The surface that the binder covers lies on the helices of a DNA-packaging protein from Oscillospiraceae. One side of it is greasy, built from leucine, alanine, valine and methionine side chains; the other is studded with charge, both acidic and basic. The binder is a nanobody, a single antibody domain that reaches its target with three loops (CDR1, CDR2 and CDR3) and, here, part of its framework. Both chains are numbered sequentially.

Target sequence: MLTVQDLRAYLRLTSDKLDQEIQDTMDAAKLDLASAGMNDVDNALVDMAIKLYARWKFNYADKADQYRRDYQELKAALALVYPQGEEDQNV

Starting nanobody: QVQLVETGGGLVQPGGSLRLSCTASGFTFSDYSVTWYRQAPGKQRELVAVILSIDDETNYTDSVRGRFTISRDNTKNMVYLQMNSLKPEDTAVYYCNVDERGSWGQGTQVTVSS

Predicted complex (target, then binder):
Amino acid sequence: MLTVQDLRAYLRLTSDKLDQEIQDTMDAAKLDLASAGMNDVDNALVDMAIKLYARWKFNYADKADQYRRDYQELKAALALVYPQGEEDQNV
Amino acid sequence: QVQLVETGGGLVQPGGSLRLSCTASGFTFSDYSVTWYRQAPGKQRELVAVILSIDDETNYTDSVRGRFTISRDNTKNMVYLQMNSLKPEDTAVYYCNVDERGSWGQGTQVTVSS
């Protein structure tokens, strides 16, 4: 399971001063992924998406736009295999 | 319009290997994340492997981890899926995809049978 310490290392931060912001970012990524159908999946592909989300939000290496694109592409790819039943949300 | 072509499928015995190829016309793979999916008859499509555009970082679904390897050759504008230690449950049509907007090819059939 991905931890705040794992993300801190992935962001190349050397102190715990931003650990709460990292935790909030992880929680936001999990909510965004859940809205695309990944509610209770705990696997390495979901962890990879969370890592991309964190680098996007922290503008890692001044490449936020590239991380945003890869996050959105991976999220879309995962969503193609997470159709949790047909939604009857028509009129 | 982007078109993807999957090749390299075939009939193989359990424990065998196959290398699938994904080629594209009309764009360059290096700018995109590329995903391999598979679908067996009557079953839901399954994500198999991904290679990201940034740093060529890769990942896999658990059922293929350690047996399959996704890779990219930018000089040939190709993406590959090396499949080792194949099992009957790997039998499916395999597709590569770069965008959820429906750039599906015809796929390539992989059949693992004794």

In the starting model, the binder's framework residues Tyr37, Leu47 and Trp104 cover the greasy side, around target Leu45, Ala77, Leu78, Leu80 and Val81. CDR2 crosses from target Ala44 and Met48 to the charged side at Asp70, while CDR1 reaches Asp70 and Glu73. Every structure here, and every gain, loss or tie, is a computed estimate, not a measurement, and whether any of these designs really binds is unknown. Each variant is built on the current lead, which at first is the starting nanobody.

### Variant 1: Ser33Ala/Ser53Pro

Ser33, in CDR1, hydrogen-bonds to target Asp70 and Glu73 through its side chain and to Glu73 through its backbone. Ser53, in CDR2, hydrogen-bonds to Asp70. Both substitutions remove a hydroxyl group. The variant scores level with the current lead, which stays unchanged. Ala33 keeps its backbone bond and its contact with Glu73, and Pro53 rests against Asp70. The remaining contacts probably make up for the lost hydrogen bonds.

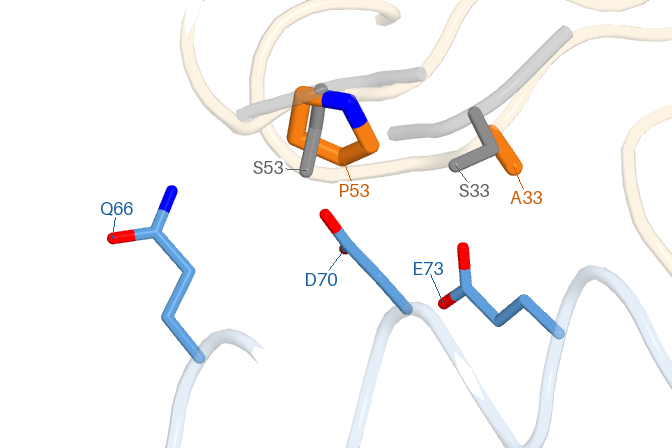
Close-up of Ser33Ala/Ser53Pro, with the old side chains in gray, the new ones in orange and target residues Gln66, Asp70 and Glu73 in blue. Dashes in these pictures mark polar contacts in a single prediction; the text counts only contacts that most of the models share.

### Variant 2: Ser53Asp/Asp55Trp

Ser53 again starts with its hydrogen bond to target Asp70, while Asp55, also in CDR2, only grazes Tyr67. One substitution adds a negative charge and the other swaps one for a large aromatic ring. Predicted affinity is lower, and the current lead stands. Asp53 forms a salt bridge with target Arg69 but sits close to Asp70, and Trp55 lies against Tyr60 and Lys63. Repulsion between the two aspartates may offset the salt bridge, though the pair of changes cannot be separated.

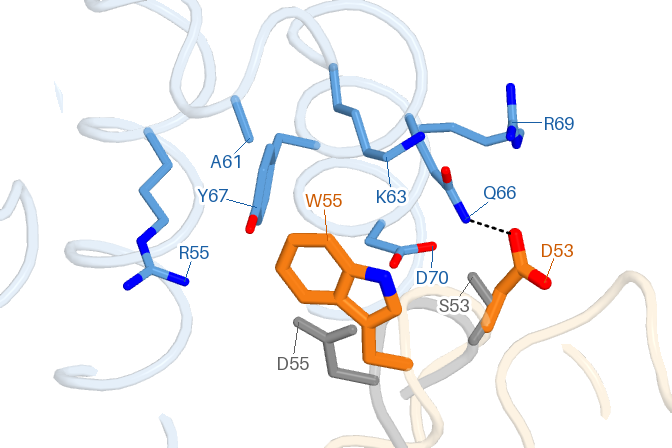
Close-up of Ser53Asp/Asp55Trp beside target residues Arg55, Ala61, Lys63, Gln66, Tyr67, Arg69 and Asp70.

### Variant 3: Leu52Gly/Glu100His

Leu52, in the middle of CDR2, nestles among target Met48, Leu52 and Asp70. Glu100, in CDR3, touches Ala76. The variant is predicted to destabilize the complex severely, so neither substitution is kept. The model finds no dependable placement for the binder, and no new contacts can be read from it. Glycine has no side chain to fill the space that leucine occupied, which may contribute; the share due to His100 is unknown.

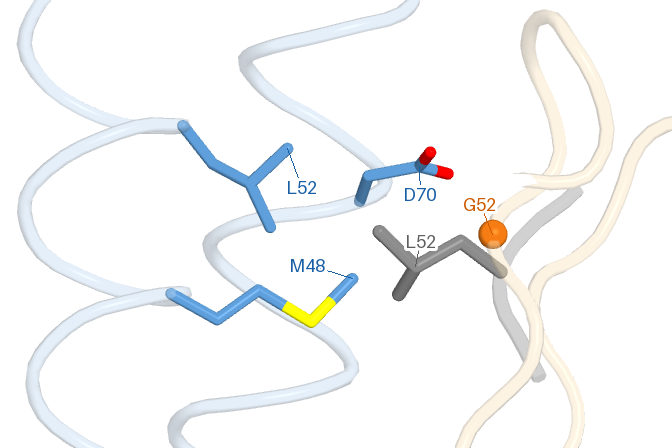
Close-up of Leu52Gly beside target residues Met48, Leu52 and Asp70.

### Variant 4: Tyr32Arg/Leu52Lys/Glu57Val

Tyr32, in CDR1, makes only slight contact with target Glu73. Leu52 has the contacts just described, and Glu57, at the far end of CDR2, touches Met48. The variant scores far below the current lead, which is retained. Once more the binding arrangement is unresolved. A charged lysine is likely to be a poor replacement for leucine beside Met48 and Leu52 of the target, but three changes arrive together and none can be singled out.

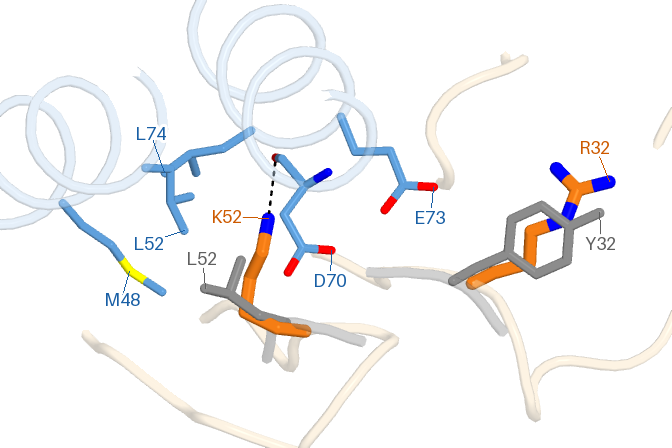
Close-up of Tyr32Arg/Leu52Lys beside target residues Met48, Leu52, Asp70, Glu73 and Leu74.

### Variant 5: Tyr32Ser/Leu52Met/Asn59Leu

Here Leu52 gives way to another hydrophobic residue. Asn59, in CDR2, uses its side chain to hydrogen-bond to the backbone of target Ala44 and also touches Leu45 and Met48. Tyr32 still has only its slight contact with Glu73. Predicted affinity is much lower, and the lead does not change. No reliable pose emerges. Leu59 cannot form the side-chain hydrogen bond that Asn59 makes, a plausible part of the loss, though not one this variant isolates.

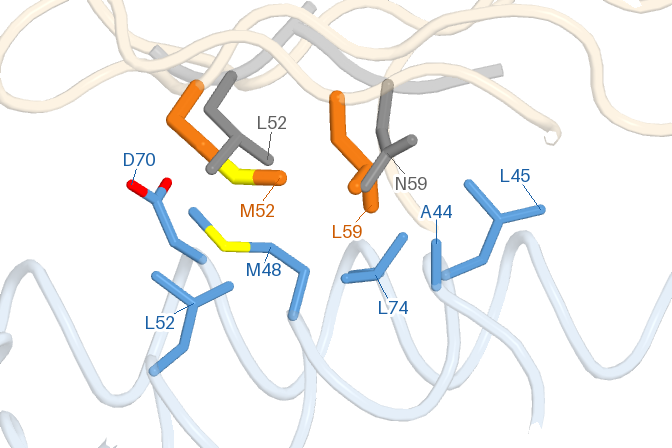
Close-up of Leu52Met/Asn59Leu beside target residues Ala44, Leu45, Met48, Leu52, Asp70 and Leu74.

### Variant 6: Ser33Asn/Thr35Tyr/Glu57Met

Ser33 bonds to target Asp70 and Glu73, Thr35 (CDR1) sits against Ala77, and Glu57 touches Met48. All three substitutions bring in larger side chains. The complex is predicted to be strongly destabilized, and the lead carries on as before. Asn33 keeps a side-chain bond to Glu73 but loses the one to Asp70 and the backbone bond. Tyr35 reaches Leu74 and Ala77, Met57 reaches Tyr10 and Met48, and Val50 gains Met48. Meanwhile the binder's Leu47 loses Ala77 and Val81. The added bulk may push neighboring residues out of place.

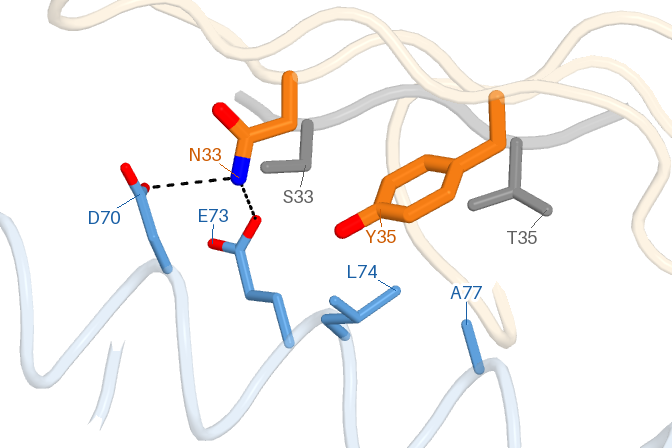
Close-up of Ser33Asn/Thr35Tyr beside target residues Asp70, Glu73, Leu74 and Ala77.

### Variant 7: Thr35Asn/Leu52Val

Thr35 touches target Ala77, and Leu52 touches Met48, Leu52 and Asp70. Both replacements are modest in size. The outcome is a tie in predicted affinity, so the current lead is kept. Asn35 has only a faint contact with Ala77, while Val52 holds on to Met48 and Asp70 but gives up Leu52. Valine is still hydrophobic, which may be why the change is tolerated.

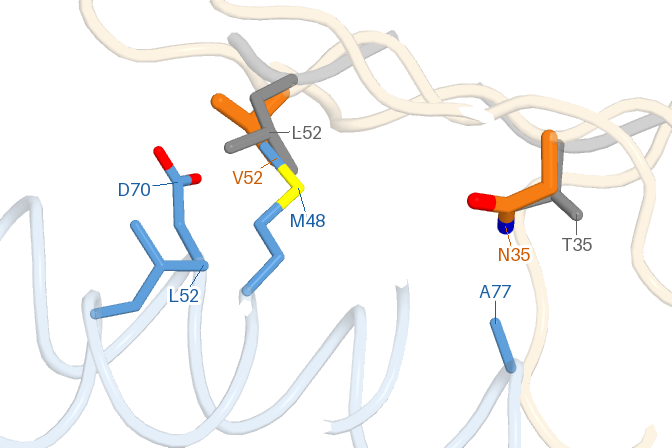
Close-up of Thr35Asn/Leu52Val beside target residues Met48, Leu52, Asp70 and Ala77.

### Variant 8: Leu52Ile/Asp55Leu

Leu52 is now exchanged for its isomer, and Asp55, which just grazes target Tyr67, becomes hydrophobic. The variant scores below the current lead and is set aside. Ile52 stays against Met48 and Leu52 but no longer touches Asp70, and Leu55 finds no lasting partner on the target. An exposed hydrophobic side chain without a partner probably adds little, but the contacts do not show which substitution costs more.

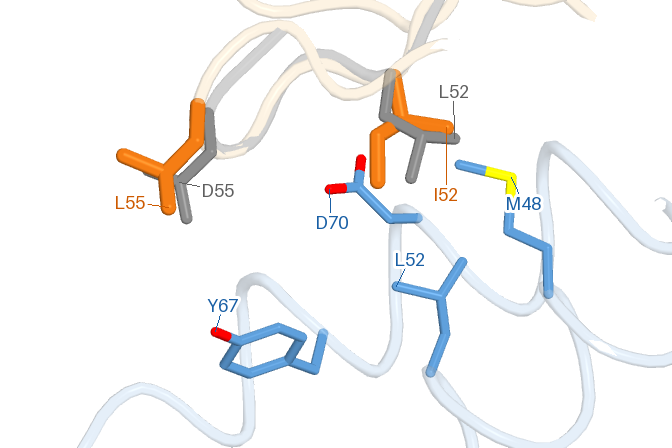
Close-up of Leu52Ile/Asp55Leu beside target residues Met48, Leu52, Tyr67 and Asp70.

### Variant 9: Ser33Asp/Ser53Arg/Glu57Tyr

Both serines begin with hydrogen bonds to acidic target residues: Ser33 to Asp70 and Glu73, Ser53 to Asp70. Glu57 touches Met48. Predicted affinity falls a long way, and the lead remains the starting nanobody. The model gives no trustworthy position for the new side chains. A negative charge at position 33 would face two acidic residues, so repulsion is a likely contributor, with the effects of Arg53 and Tyr57 unresolved.

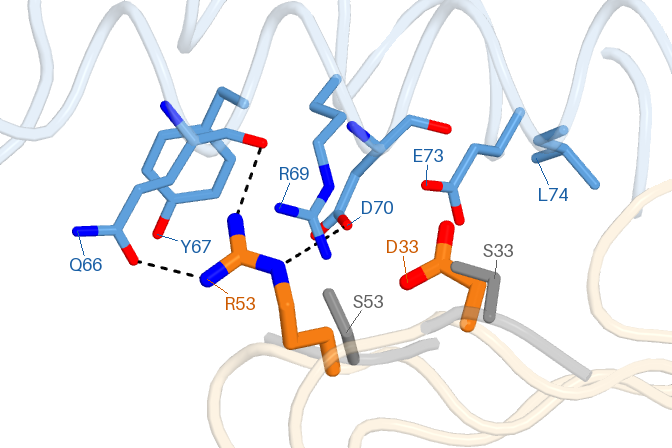
Close-up of Ser33Asp/Ser53Arg beside target residues Gln66, Tyr67, Arg69, Asp70, Glu73 and Leu74.

### Variant 10: Thr35Met/Asp99Gln

Thr35 touches target Ala77; Asp99, in CDR3, has no lasting contact. The variant is predicted to stabilize the complex and becomes the current lead, carrying both substitutions forward. Met35 reaches Leu74 as well as Ala77, and Gln99 lies against Glu73 and Ala76, although Asn59 loses its bond to the backbone of Ala44. Removing a negative charge near Glu73 probably helps, but Met35 changes at the same time.

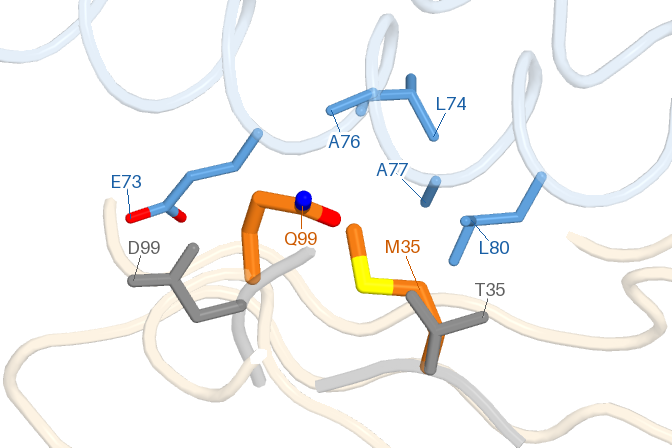
Close-up of Thr35Met/Asp99Gln beside target residues Glu73, Leu74, Ala76, Ala77 and Leu80.

### Variant 11: Val50Gln/Ile54Tyr

In the new lead, Val50 (CDR2) touches target Met48. Ile54 rests on Lys63, Gln66 and Tyr67, and its backbone hydrogen-bonds to Asp70. The variant is predicted to destabilize the complex by a wide margin, and the lead is untouched. No clear pose remains to interpret. Polar glutamine may suit the neighborhood of Met48 less well than valine, but the larger Tyr54 could equally be responsible.

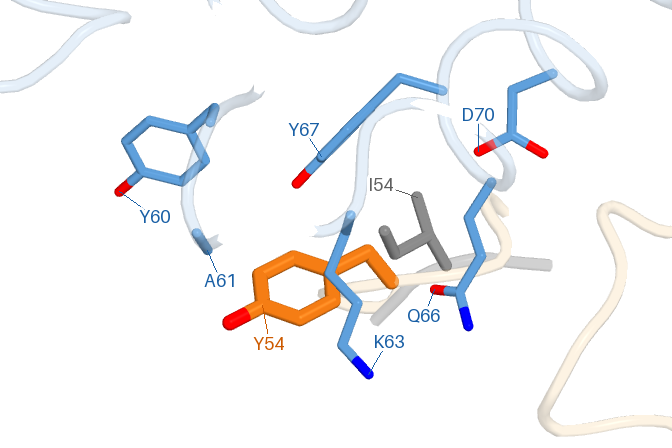
Close-up of Ile54Tyr beside target residues Tyr60, Ala61, Lys63, Gln66, Tyr67 and Asp70.

### Variant 12: Ser33Ala/Glu100Ser

Ser33 still bonds to target Asp70 and Glu73, while Glu100 has no steady contact in this lead. The variant scores above the current lead and replaces it, so Ala33 and Ser100 join Met35 and Gln99. Ala33 keeps only its contact with Glu73. Ser100 hydrogen-bonds to Glu73 through both side chain and backbone, and the backbones of Ser53 and Gln99 gain bonds to Asp70 and Glu73. Tyr37 loses its bond to the backbone of Ala77. Replacing an acidic residue with a neutral one near Glu73 is a likely benefit, though Ala33 comes with it.

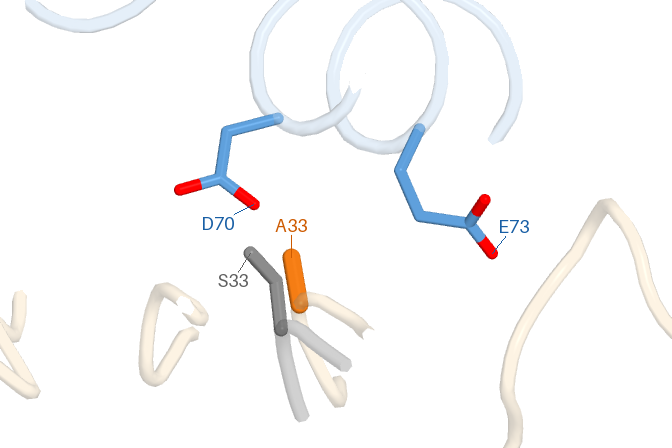
Close-up of Ser33Ala beside target residues Asp70 and Glu73.

### Variant 13: Ser53Arg/Asn59Ile

Ser53 now bonds to target Asp70 through side chain and backbone. Asn59 bonds to the backbone of Ala44 and touches Leu45 and Met48. Predicted affinity is lower, and both residues stay as they were. Arg53 keeps the backbone bond but crowds Arg69, a like charge; Ile59 touches Ala44, Leu45 and Met48 without the hydrogen bond. Elsewhere, Gln99 loses its backbone bond to Glu73, while Ala33 gains one. Charge repulsion at Arg69 and the bond lost at position 59 are both plausible causes.

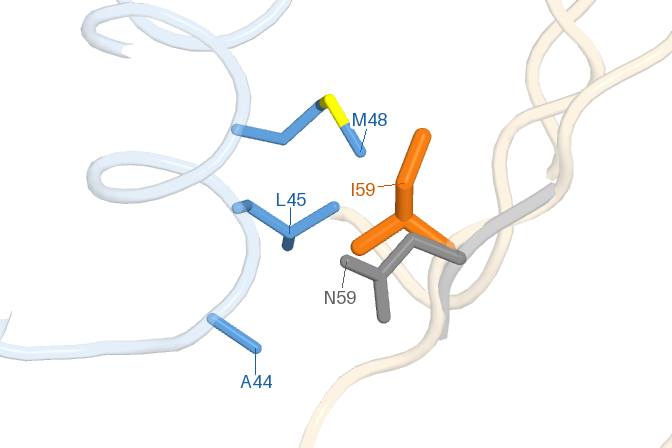
Close-up of Asn59Ile beside target residues Ala44, Leu45 and Met48.

### Variant 14: Met35Thr/Ile54Val/Glu57Ser

Met35 touches target Glu73, Leu74 and Ala77. Ile54 covers Lys63, Gln66 and Tyr67, with its backbone bonded to Asp70, and Glu57 touches Met48. Each substitution brings in a smaller side chain, and the first restores the original threonine. The variant is predicted to stabilize the complex and becomes the current lead with all three changes. Thr35 touches only Ala77, Val54 trades Lys63 for Asp70 and keeps its backbone bond, and Ser57 hardly meets Met48. Tyr37 regains its bond to the backbone of Ala77, Leu47 regains Ala77, and Val50 regains Leu74. The smaller Thr35 may leave these neighbors more room, though its share is not isolated.

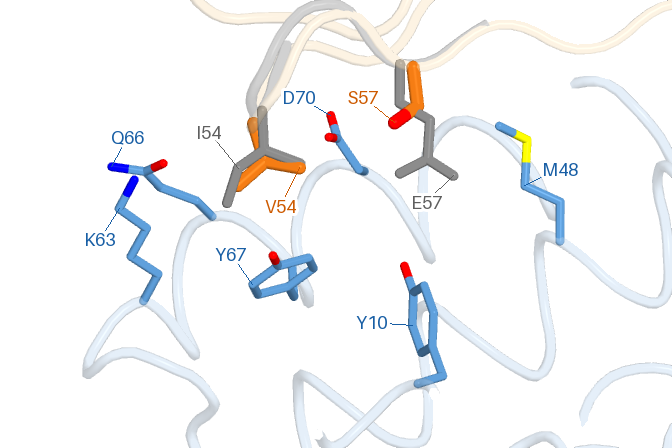
Close-up of Ile54Val/Glu57Ser beside target residues Tyr10, Met48, Lys63, Gln66, Tyr67 and Asp70.

### Variant 15: Asp31Ser/Ser53Val

Asp31, in CDR1, makes a backbone hydrogen bond to target Arg69, and Ser53 makes one to Asp70. The variant scores below the current lead, which keeps both residues. Val53 retains its backbone bond, but Ser31 has no steady contact. Tyr32 also loses Arg69, Val54 loses Asp70 and Asn59 loses Ala44. Losing a negative charge near Arg69 may weaken this edge, although Val53 could play a part.

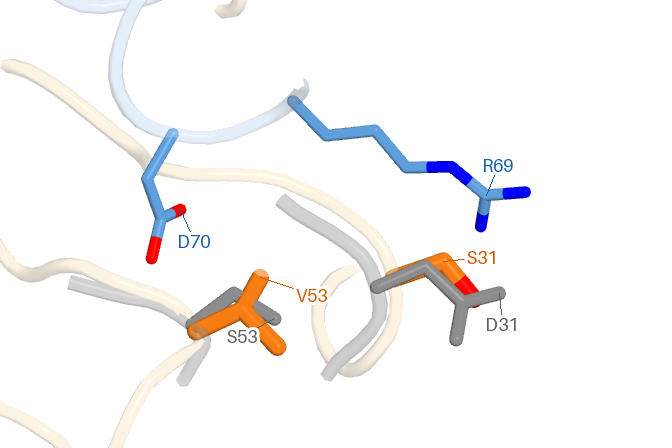
Close-up of Asp31Ser/Ser53Val beside target residues Arg69 and Asp70.

### Variant 16: Ala33His/Gln99Phe

Ala33 touches target Glu73. Gln99 touches Ala76, and its backbone hydrogen-bonds to Glu73. Both substitutions introduce rings. The complex is predicted to be strongly destabilized, and neither change is adopted. His33 does bond to Asp70 and touches Glu73 and Leu74, and Ser53 regains a side-chain bond to Asp70. Phe99, however, keeps only Ala76, Asp31 and Tyr32 lose Arg69, and Thr35 loses Ala77. Two bulky side chains may be more than this closely fitted region can take.

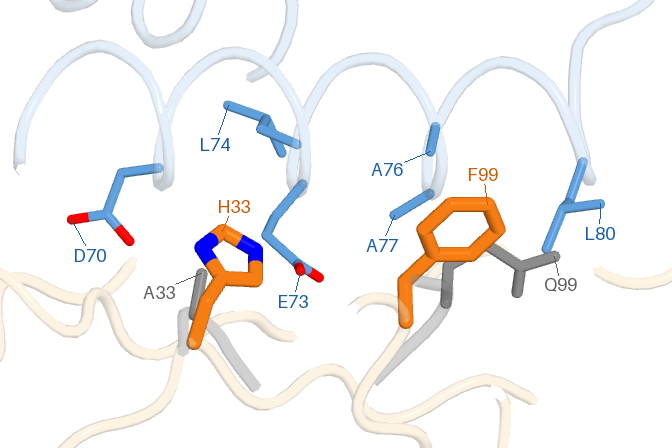
Close-up of Ala33His/Gln99Phe beside target residues Asp70, Glu73, Leu74, Ala76, Ala77 and Leu80.

### The final design

The best design overall is the lead set by Variant 14. It differs from the starting nanobody by Ser33Ala, Ile54Val, Glu57Ser, Asp99Gln and Glu100Ser, and its predicted affinity is far higher.

Final nanobody: QVQLVETGGGLVQPGGSLRLSCTASGFTFSDYAVTWYRQAPGKQRELVAVILSVDDSTNYTDSVRGRFTISRDNTKNMVYLQMNSLKPEDTAVYYCNVQSRGSWGQGTQVTVSS

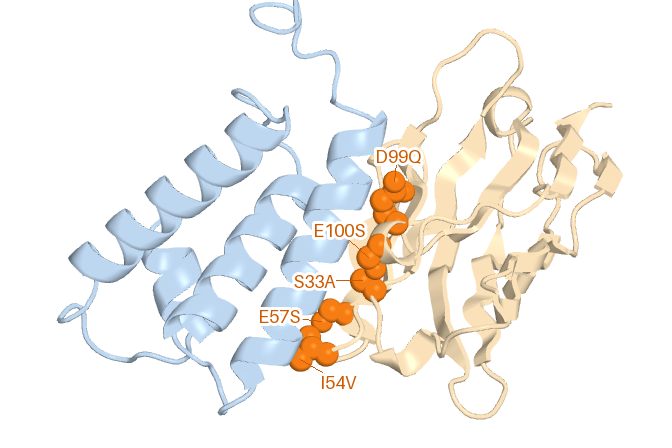
The whole final complex, with the target in pale blue, the binder in pale orange and the side chains that differ from the start as orange spheres.

### What this target wants from a binder

The predictions favor a hydrophobic core with neutral, compact loops around it. Framework Tyr37, Leu47 and Trp104 cover the greasy side throughout and are never substituted, so their importance is inferred from contacts alone. At position 52, leucine serves best beside target Met48 and Leu52. Valine is tolerated, whereas glycine, lysine, methionine and isoleucine all appear in losing combinations. Position 50 holds a small hydrophobic valine, and position 54 accepts isoleucine or valine.

Near target Asp70 and Glu73, small or neutral side chains are favored: alanine or serine at 33, serine at 53 and 100, glutamine at 99. Added negative charge is best avoided here, as are bulky residues at 33. Position 35 suits threonine; methionine appears in one gain, but returning to threonine accompanies another. Asn59 is worth keeping for its bond to the backbone of Ala44, and Asp31 for its place beside Arg69. Most of these substitutions were tested in combination, so each preference is a working guide, not a settled rule.